Client: The target is the sulfurtransferase complex subunit TusB from Endozoicomonas. How does a minibinder cover a site that combines greasy side chains, charged groups and a strand's hydrogen-bonding edge?

Target sequence: MKTLHTINKTGQPFENCLRSVAEGDTILLIEDGVYGLLVGKRQLETIRSTCKLIAMNQDLKARGIHAPDDCLAINYEQFVEQSLEHDKVISWF

Starting binder: QEEKLKKLLKKFEEREKEVIKEGGFSKKQVKRFKKIIKLLKKLVERGHFPEAYFPDGTIVYIGFTPPEFIILFKKIIDEFLEEKKN

Computed backbone of the complex, before any changes:
Amino acid sequence: MKTLHTINKTGQPFENCLRSVAEGDTILLIEDGVYGLLVGKRQLETIRSTCKLIAMNQDLKARGIHAPDDCLAINYEQFVEQSLEHDKVISWF
Amino acid sequence: QEEKLKKLLKKFEEREKEVIKEGGFSKKQVKRFKKIIKLLKKLVERGHFPEAYFPDGTIVYIGFTPPEFIILFKKIIDEFLEEKKN
């Protein structure tokens, strides 16, 4: 079973999600959650061997954030595809 | 809730037809658009779980709420319309 996790902000939702992910899961950063690439960089590095990391391109662009090489920037078509590819979607607010 | 999702799917179908009817899209673009809308409808039909929350203010949802599907649909429409400018 694979879960797609969306995170819309840093702080407790971000930290709670990272403690809950399982091997094979995907983390999708959306809205203010994309700041996790900056303020949560070390935490994301810790889970990279376990989980796939993606971010919404629209949210990155709006905030002037460049996705690192190991974080794929996706559009909304890809978001629907990712959601269906995983067995469930969990949103962390 | 199931009645709200049926109405949402009907609205998606109507808006899909309206966008295609406006024209200006290639056959390949229309085919891809119809495929994406079909995938979104599958996601709507998969359902969602009740929301939960944590005492520290963190909120966890399983699946998508109807408002989230509406936002997602609008975003897909916007992306498709941007391709028209190519």
């Amino acid at each position: 079973m694979k879960t797609l996790h969306t995170i819309n902000k840093t702080g407790q939702p971000f930290e709670n999600c990272l403690r809950s992910v399982a091997e094979g899961d995907t983390i999708l950063l959306i809205e203010d959650g994309v700041y996790g690439l900056l303020v949560g960089k070390r935490q994301l590095e810790t889970i990279r061997s376990t989980c796939k990391l993606i971010a919404m391109n629209q949210d990155l662009k709006a905030r002037g954030i460049h996705a690192p090489d190991d974080c794929l920037a996706i559009n909304y078509e890809q978001f629907v595809e990712q959601s269906l590819e995983h067995d469930k979607v969990i949103s962390w607010f | 809730q199931e009645e709200k999702l049926k109405k949402l799917l009907k609205k998606f179908e109507e808006r899909e037809k309206e966008v295609i009817k406006e024209g200006g899209f290639s056959k390949k673009q229309v085919k891809r658009f119809k495929k994406i809308i079909k995938l979104l409808k599958k996601l709507v039909e998969r359902g969602h779980f009740p929301e939960a929350y944590f005492p520290d203010g963190t909120i966890v949802y399983i699946g998508f709420t109807p408002p989230e599907f509406i936002i997602l649909f609008k975003k897909i429409i916007d992306e498709f319309l941007e391709e028209k400018k190519n």

Consultant: The starting design lays its second strand along target Val89 to Phe93, while its second and third helices meet the target helix running from Tyr76 to Leu84. The structures and the changes in binding are all computed, with no measurement to confirm them. Each trial mutates the binder baseline, meaning the best design so far.

Client: What does the first trial, Arg46→Ser and Val60→Ala, do?

Consultant: Computed binding goes down. Arg46, on the second helix, hydrogen-bonds to the backbone of target Ser83 and His86, which serine seems too short to reach. Ala60 still touches target Trp92, but the strand loses its backbone bond to target Phe93.

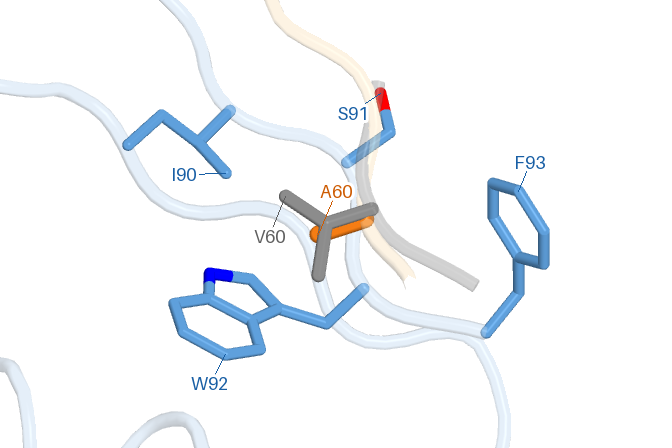
Val60→Ala beside target Trp92 and Phe93, with the old side chain gray, the new one orange and target residues blue. These views use one predicted model apiece and draw its polar contacts as dashes; some don't hold up in repeat predictions, and the text doesn't count them.

Client: And Val60→Phe with Lys75→Val?

Consultant: The pair is computed to be very unfavorable, and no reliable complex emerges. Phenylalanine may crowd target Trp92, while valine cannot make the hydrogen bond that Lys75, on the third helix, offers target Gln58.

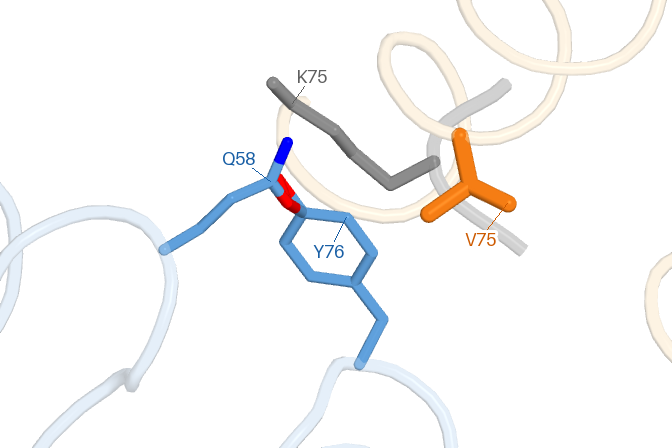
Lys75→Val with target Gln58 and Tyr76.

Client: What about Phe54→Glu, Phe64→Met and Glu79→Gln?

Consultant: Predicted binding is much weaker. Loop residue Phe64 rests against target Phe79, Ser83 and Val89; methionine keeps only Phe79. Gln79 loses Glu79's hydrogen bonds to the backbone of target Tyr76 and Glu77, and Glu54 gives up a faint contact with target Trp92.

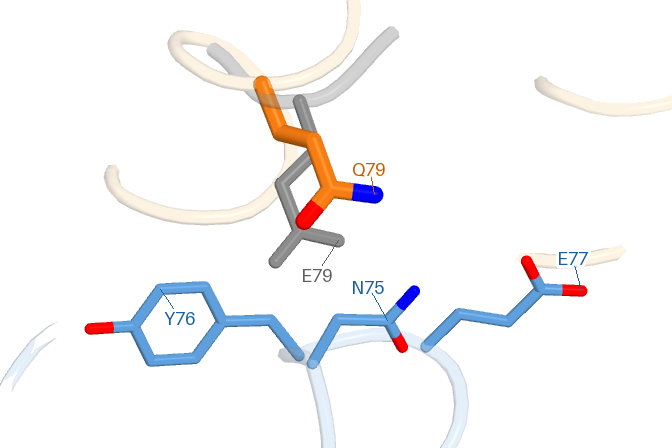
Glu79→Gln with target Asn75, Tyr76 and Glu77.

Client: How do Leu43→Phe and Leu72→Lys fare?

Consultant: They come out far behind in the prediction, with the binder's placement uncertain. Leu72 sits against target Tyr76, Phe79 and Val80, a hydrophobic patch where a charge is probably costly. A ring at 43 may also fit poorly against target Ser83 and Leu84.

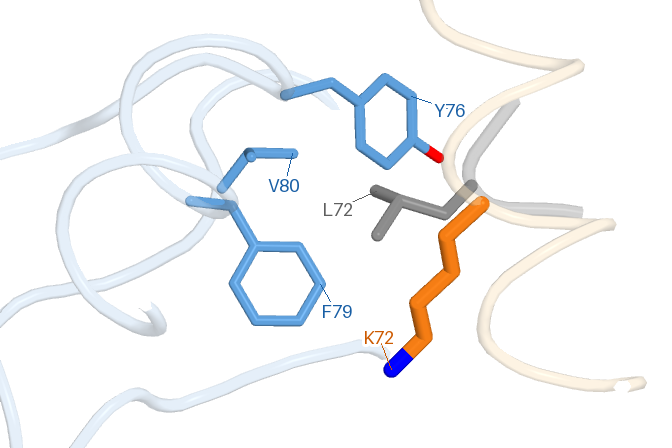
Leu72→Lys with target Tyr76, Phe79 and Val80.

Client: Suppose we take Arg32→Lys, Ile59→Leu and Glu79→Gln.

Consultant: That is predicted to impair binding. Lys32 preserves the salt bridge to target Glu77, and Leu59 preserves the contacts with target Phe93. Gln79, however, loses packing on target Tyr76 and the bond to target Glu77's backbone, and binder Lys75 releases target Gln58. Even conservative swaps can apparently loosen the fit.

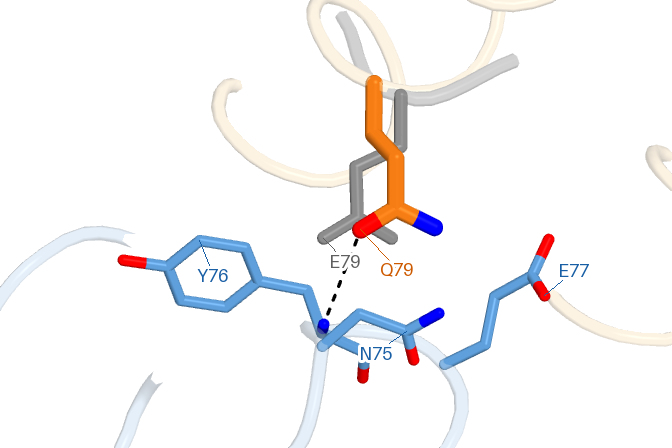
Glu79→Gln beside target Asn75, Tyr76 and Glu77.

Client: What happens with Leu39→Ile, Arg46→Tyr and Phe64→Leu?

Consultant: Computed binding goes down sharply, leaving no trustworthy arrangement to inspect. The mutations reshape a contact with target Leu84, remove arginine's hydrogen-bond donors and shrink the side chain against target Phe79. Any of these could contribute.

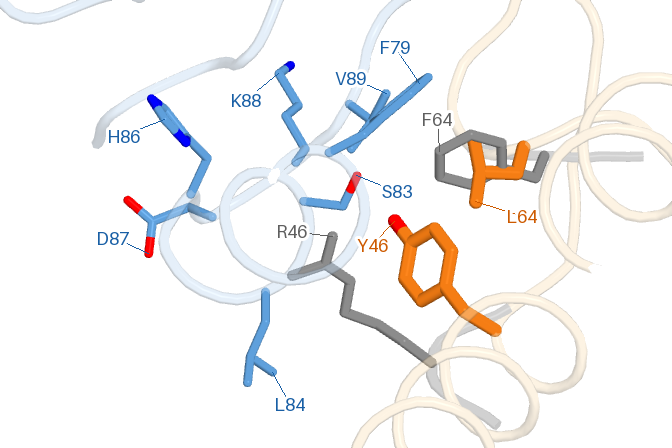
Arg46→Tyr and Phe64→Leu with target Phe79, Ser83, Leu84, His86 and Val89.

Client: Next, Ile36→Thr, Phe54→Lys and Leu72→Tyr?

Consultant: Predicted binding is far weaker. Thr36 loses isoleucine's contact with target Glu77, and Lys54 finds no lasting partner. Tyr72 keeps target Tyr76 and Val80, but both it and binder Phe64 lose target Phe79. New salt bridges from binder Lys35 to target Glu77 and Glu81 apparently cannot offset the lost packing.

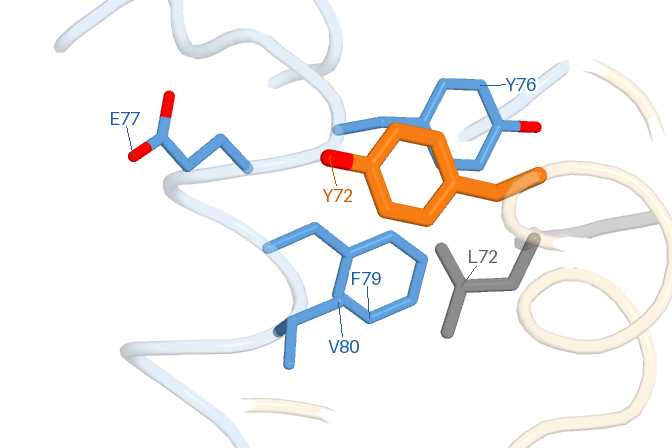
Leu72→Tyr with target Tyr76, Phe79 and Val80.

Client: And Leu40→Tyr, Leu43→Asn and Tyr61→Ser?

Consultant: These are computed to be strongly unfavorable, and the model finds no convincing complex. Tyrosine adds bulk near target Val80, asparagine puts a polar group by target Leu84, and serine removes a ring from target Phe93. Their effects cannot be separated.

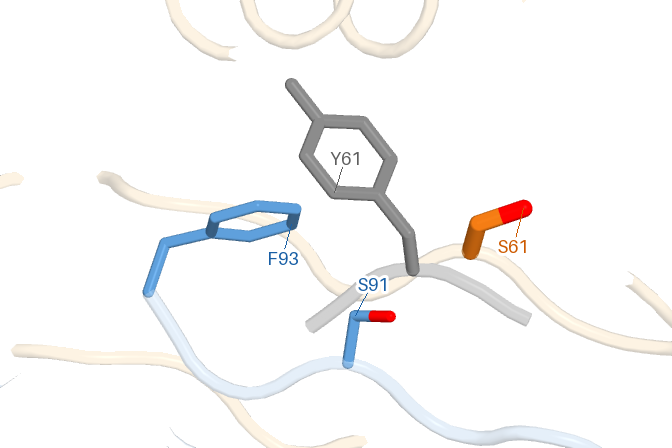
Tyr61→Ser with target Ser91 and Phe93.

Client: Where do Ile59→Trp and Ile76→Trp land?

Consultant: Far behind in the prediction, again without a dependable placement. The binder's isoleucines lie against target Phe93 and Tyr76, respectively, and tryptophan may be too large for one or both spaces.

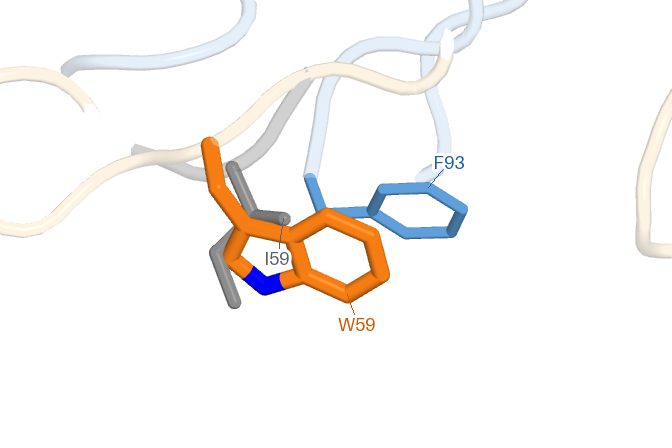
Ile59→Trp with target Phe93.

Client: What about Tyr61→Gly and Ile76→Val?

Consultant: Computed binding goes up substantially, making this the new baseline. Gly61 gives up packing on target Phe93 but keeps the backbone bond to target Ser91, and Val76 still touches target Tyr76. Binder Ile36 now reaches target Glu81, and binder Arg46 adds a bond to target Leu84's backbone, although the bond to target Gln58 disappears. Less bulk may let the binder settle more closely, but neither mutation can take sole credit.

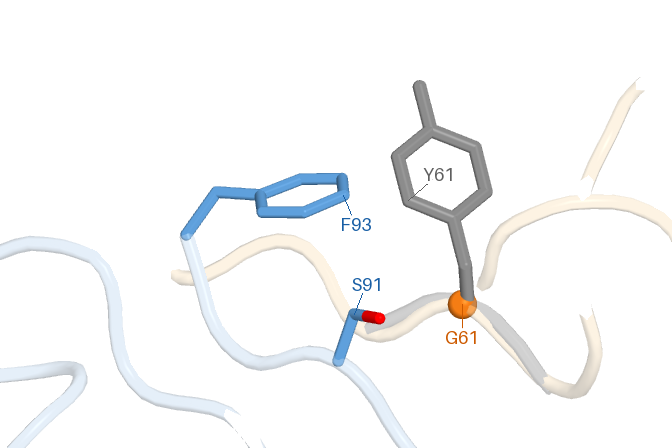
Tyr61→Gly with target Ser91 and Phe93.

Client: From there, what do Arg46→Gln and Ile62→Val do?

Consultant: Predicted binding is weaker. Arg46 bonds to the backbone of target Ser83, Leu84 and His86, whereas glutamine merely brushes Leu84. Position 62 grazes target Val89 and Ile90 either way, so losing arginine is the likelier cause. Its long, positive side chain suits the exposed carbonyls at a helix end.

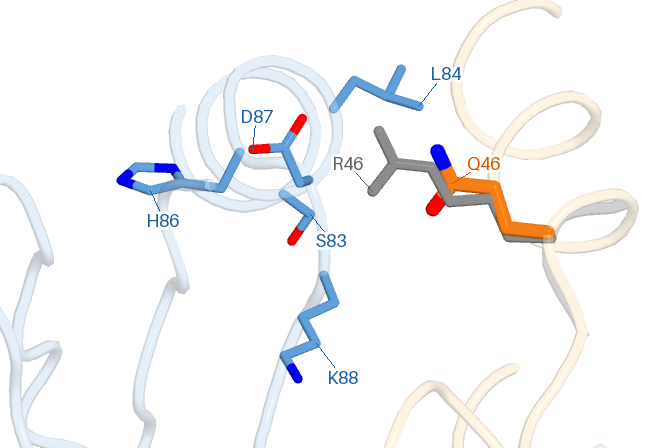
Arg46→Gln with target Ser83, Leu84 and His86.

Client: And Thr58→Val, Gly61→Ala and Lys75→Val?

Consultant: They are predicted to impair binding severely, and the binder's position becomes uncertain. Valine lacks the hydroxyl with which Thr58 can bond to target Asn16. Alanine adds a methyl at the strand pairing with target Ser91, and Val75 shortens a side chain that lies along target Tyr76.

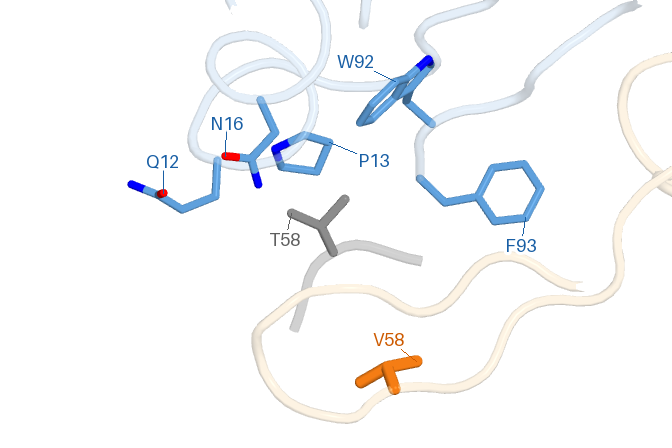
Thr58→Val, with the variant laid onto the earlier design's pose, beside target Pro13 and Asn16.

Client: How about Leu39→Ser, Phe54→Tyr and Gly63→Ala?

Consultant: The set is computed to be unfavorable. Tyr54 keeps its contact with target Asn16 and adds target Trp92 and a hydrogen bond to target Ser20. But Ser39 scarcely reaches target Leu84, which leucine covered, and Ala63 trades a backbone bond to target Val89 for simple packing. Those losses seem to outweigh the gains.

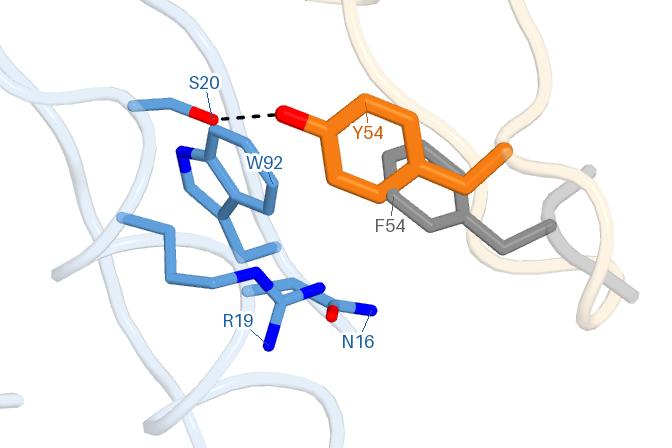
Phe54→Tyr with target Asn16, Ser20 and Trp92.

Client: What comes of Lys35→Arg, Ile36→Thr and Phe54→Leu?

Consultant: They come out ahead in the prediction and become the baseline. Lys35 has no steady partner, but Arg35 forms a salt bridge with target Glu81. Position 36 keeps target Glu77 and exchanges target Glu81 for Val80, while Leu54 only skims target Asn16 and Trp92. Binder Glu83 also no longer sits close to target Glu77. Better charge matching is a plausible explanation, though no mutation is isolated.

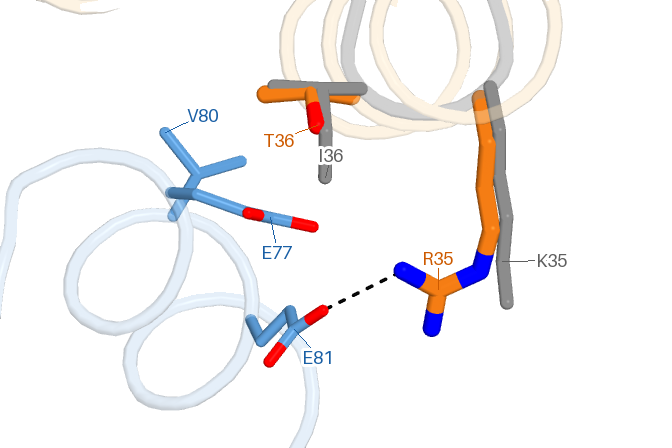
Ile36→Thr and Lys35→Arg with target Glu77, Val80 and Glu81.

Client: Then Leu40→Met, Val60→Pro and Glu79→Gln?

Consultant: Computed binding goes down steeply. Met40 retains target Val80, but Pro60 loses target Trp92, and binder Ile59 loses its backbone bond to target Phe93, suggesting that proline distorts the strand. Gln79 again drops the bond to target Glu77's backbone.

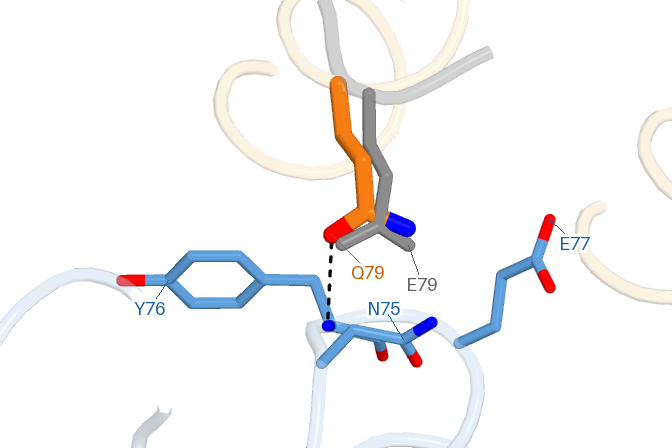
Glu79→Gln near target Asn75, Tyr76 and Glu77.

Client: And Leu72→Tyr with Glu79→Gln?

Consultant: Predicted binding is much weaker, with no credible complex. Tyrosine may overfill leucine's place against target Tyr76, Phe79 and Val80. Glutamine lacks glutamate's charge, which probably suits the backbone NH groups at the start of that target helix.

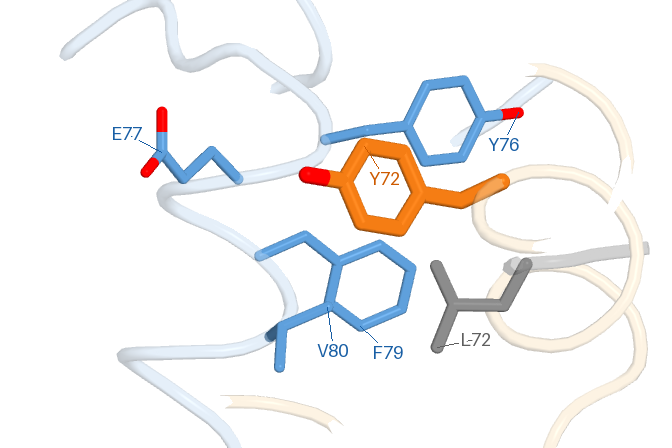
Leu72→Tyr beside target Tyr76, Phe79 and Val80.

Client: Which design is best overall?

Consultant: The one carrying Lys35→Arg, Ile36→Thr, Phe54→Leu, Tyr61→Gly and Ile76→Val. Its predicted binding is much stronger than the starting design's, and its interface is modelled with confidence.

Final binder: QEEKLKKLLKKFEEREKEVIKEGGFSKKQVKRFKRTIKLLKKLVERGHFPEAYLPDGTIVGIGFTPPEFIILFKKVIDEFLEEKKN

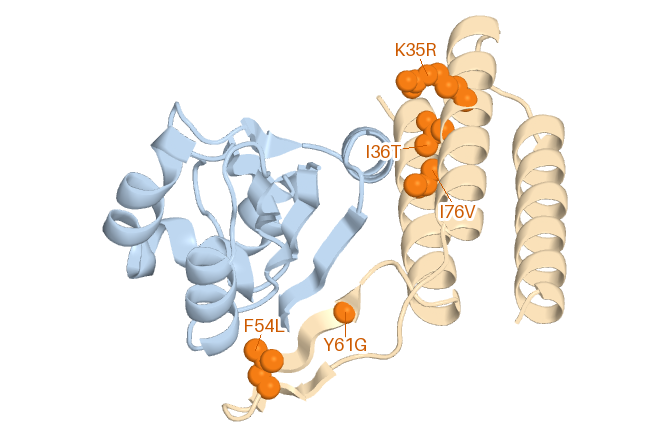
The final complex, with the target pale blue, the binder pale orange and side chains that differ from the start as orange spheres.

Client: So what does this target want from a binder?

Consultant: The predictions favor an intact strand pairing, with binder Ile59, Gly61 and Gly63 bonding to the backbone of target Phe93, Ser91 and Val89, and binder Val60 against target Trp92. They favor snug hydrophobic groups on the target helix: leucines at binder 39, 40 and 43 around target Val80 and Leu84, and binder Phe64 and Leu72 against target Phe79. Smaller side chains at binder 61 and 76 do well together.

Around that core, they favor binder Arg32 and Arg35 facing target Glu77 and Glu81, binder Glu79 and Arg46 at opposite ends of the target helix, and binder Asp56 and Thr58 bonding to target Asn16. They disfavor sets that put larger rings at binder 43, 59, 60, 72 or 76, proline in the strand, a charge at 54 or 72, or replacements for Arg46 or Glu79. Since mutations always come in groups, each single-position preference remains an inference.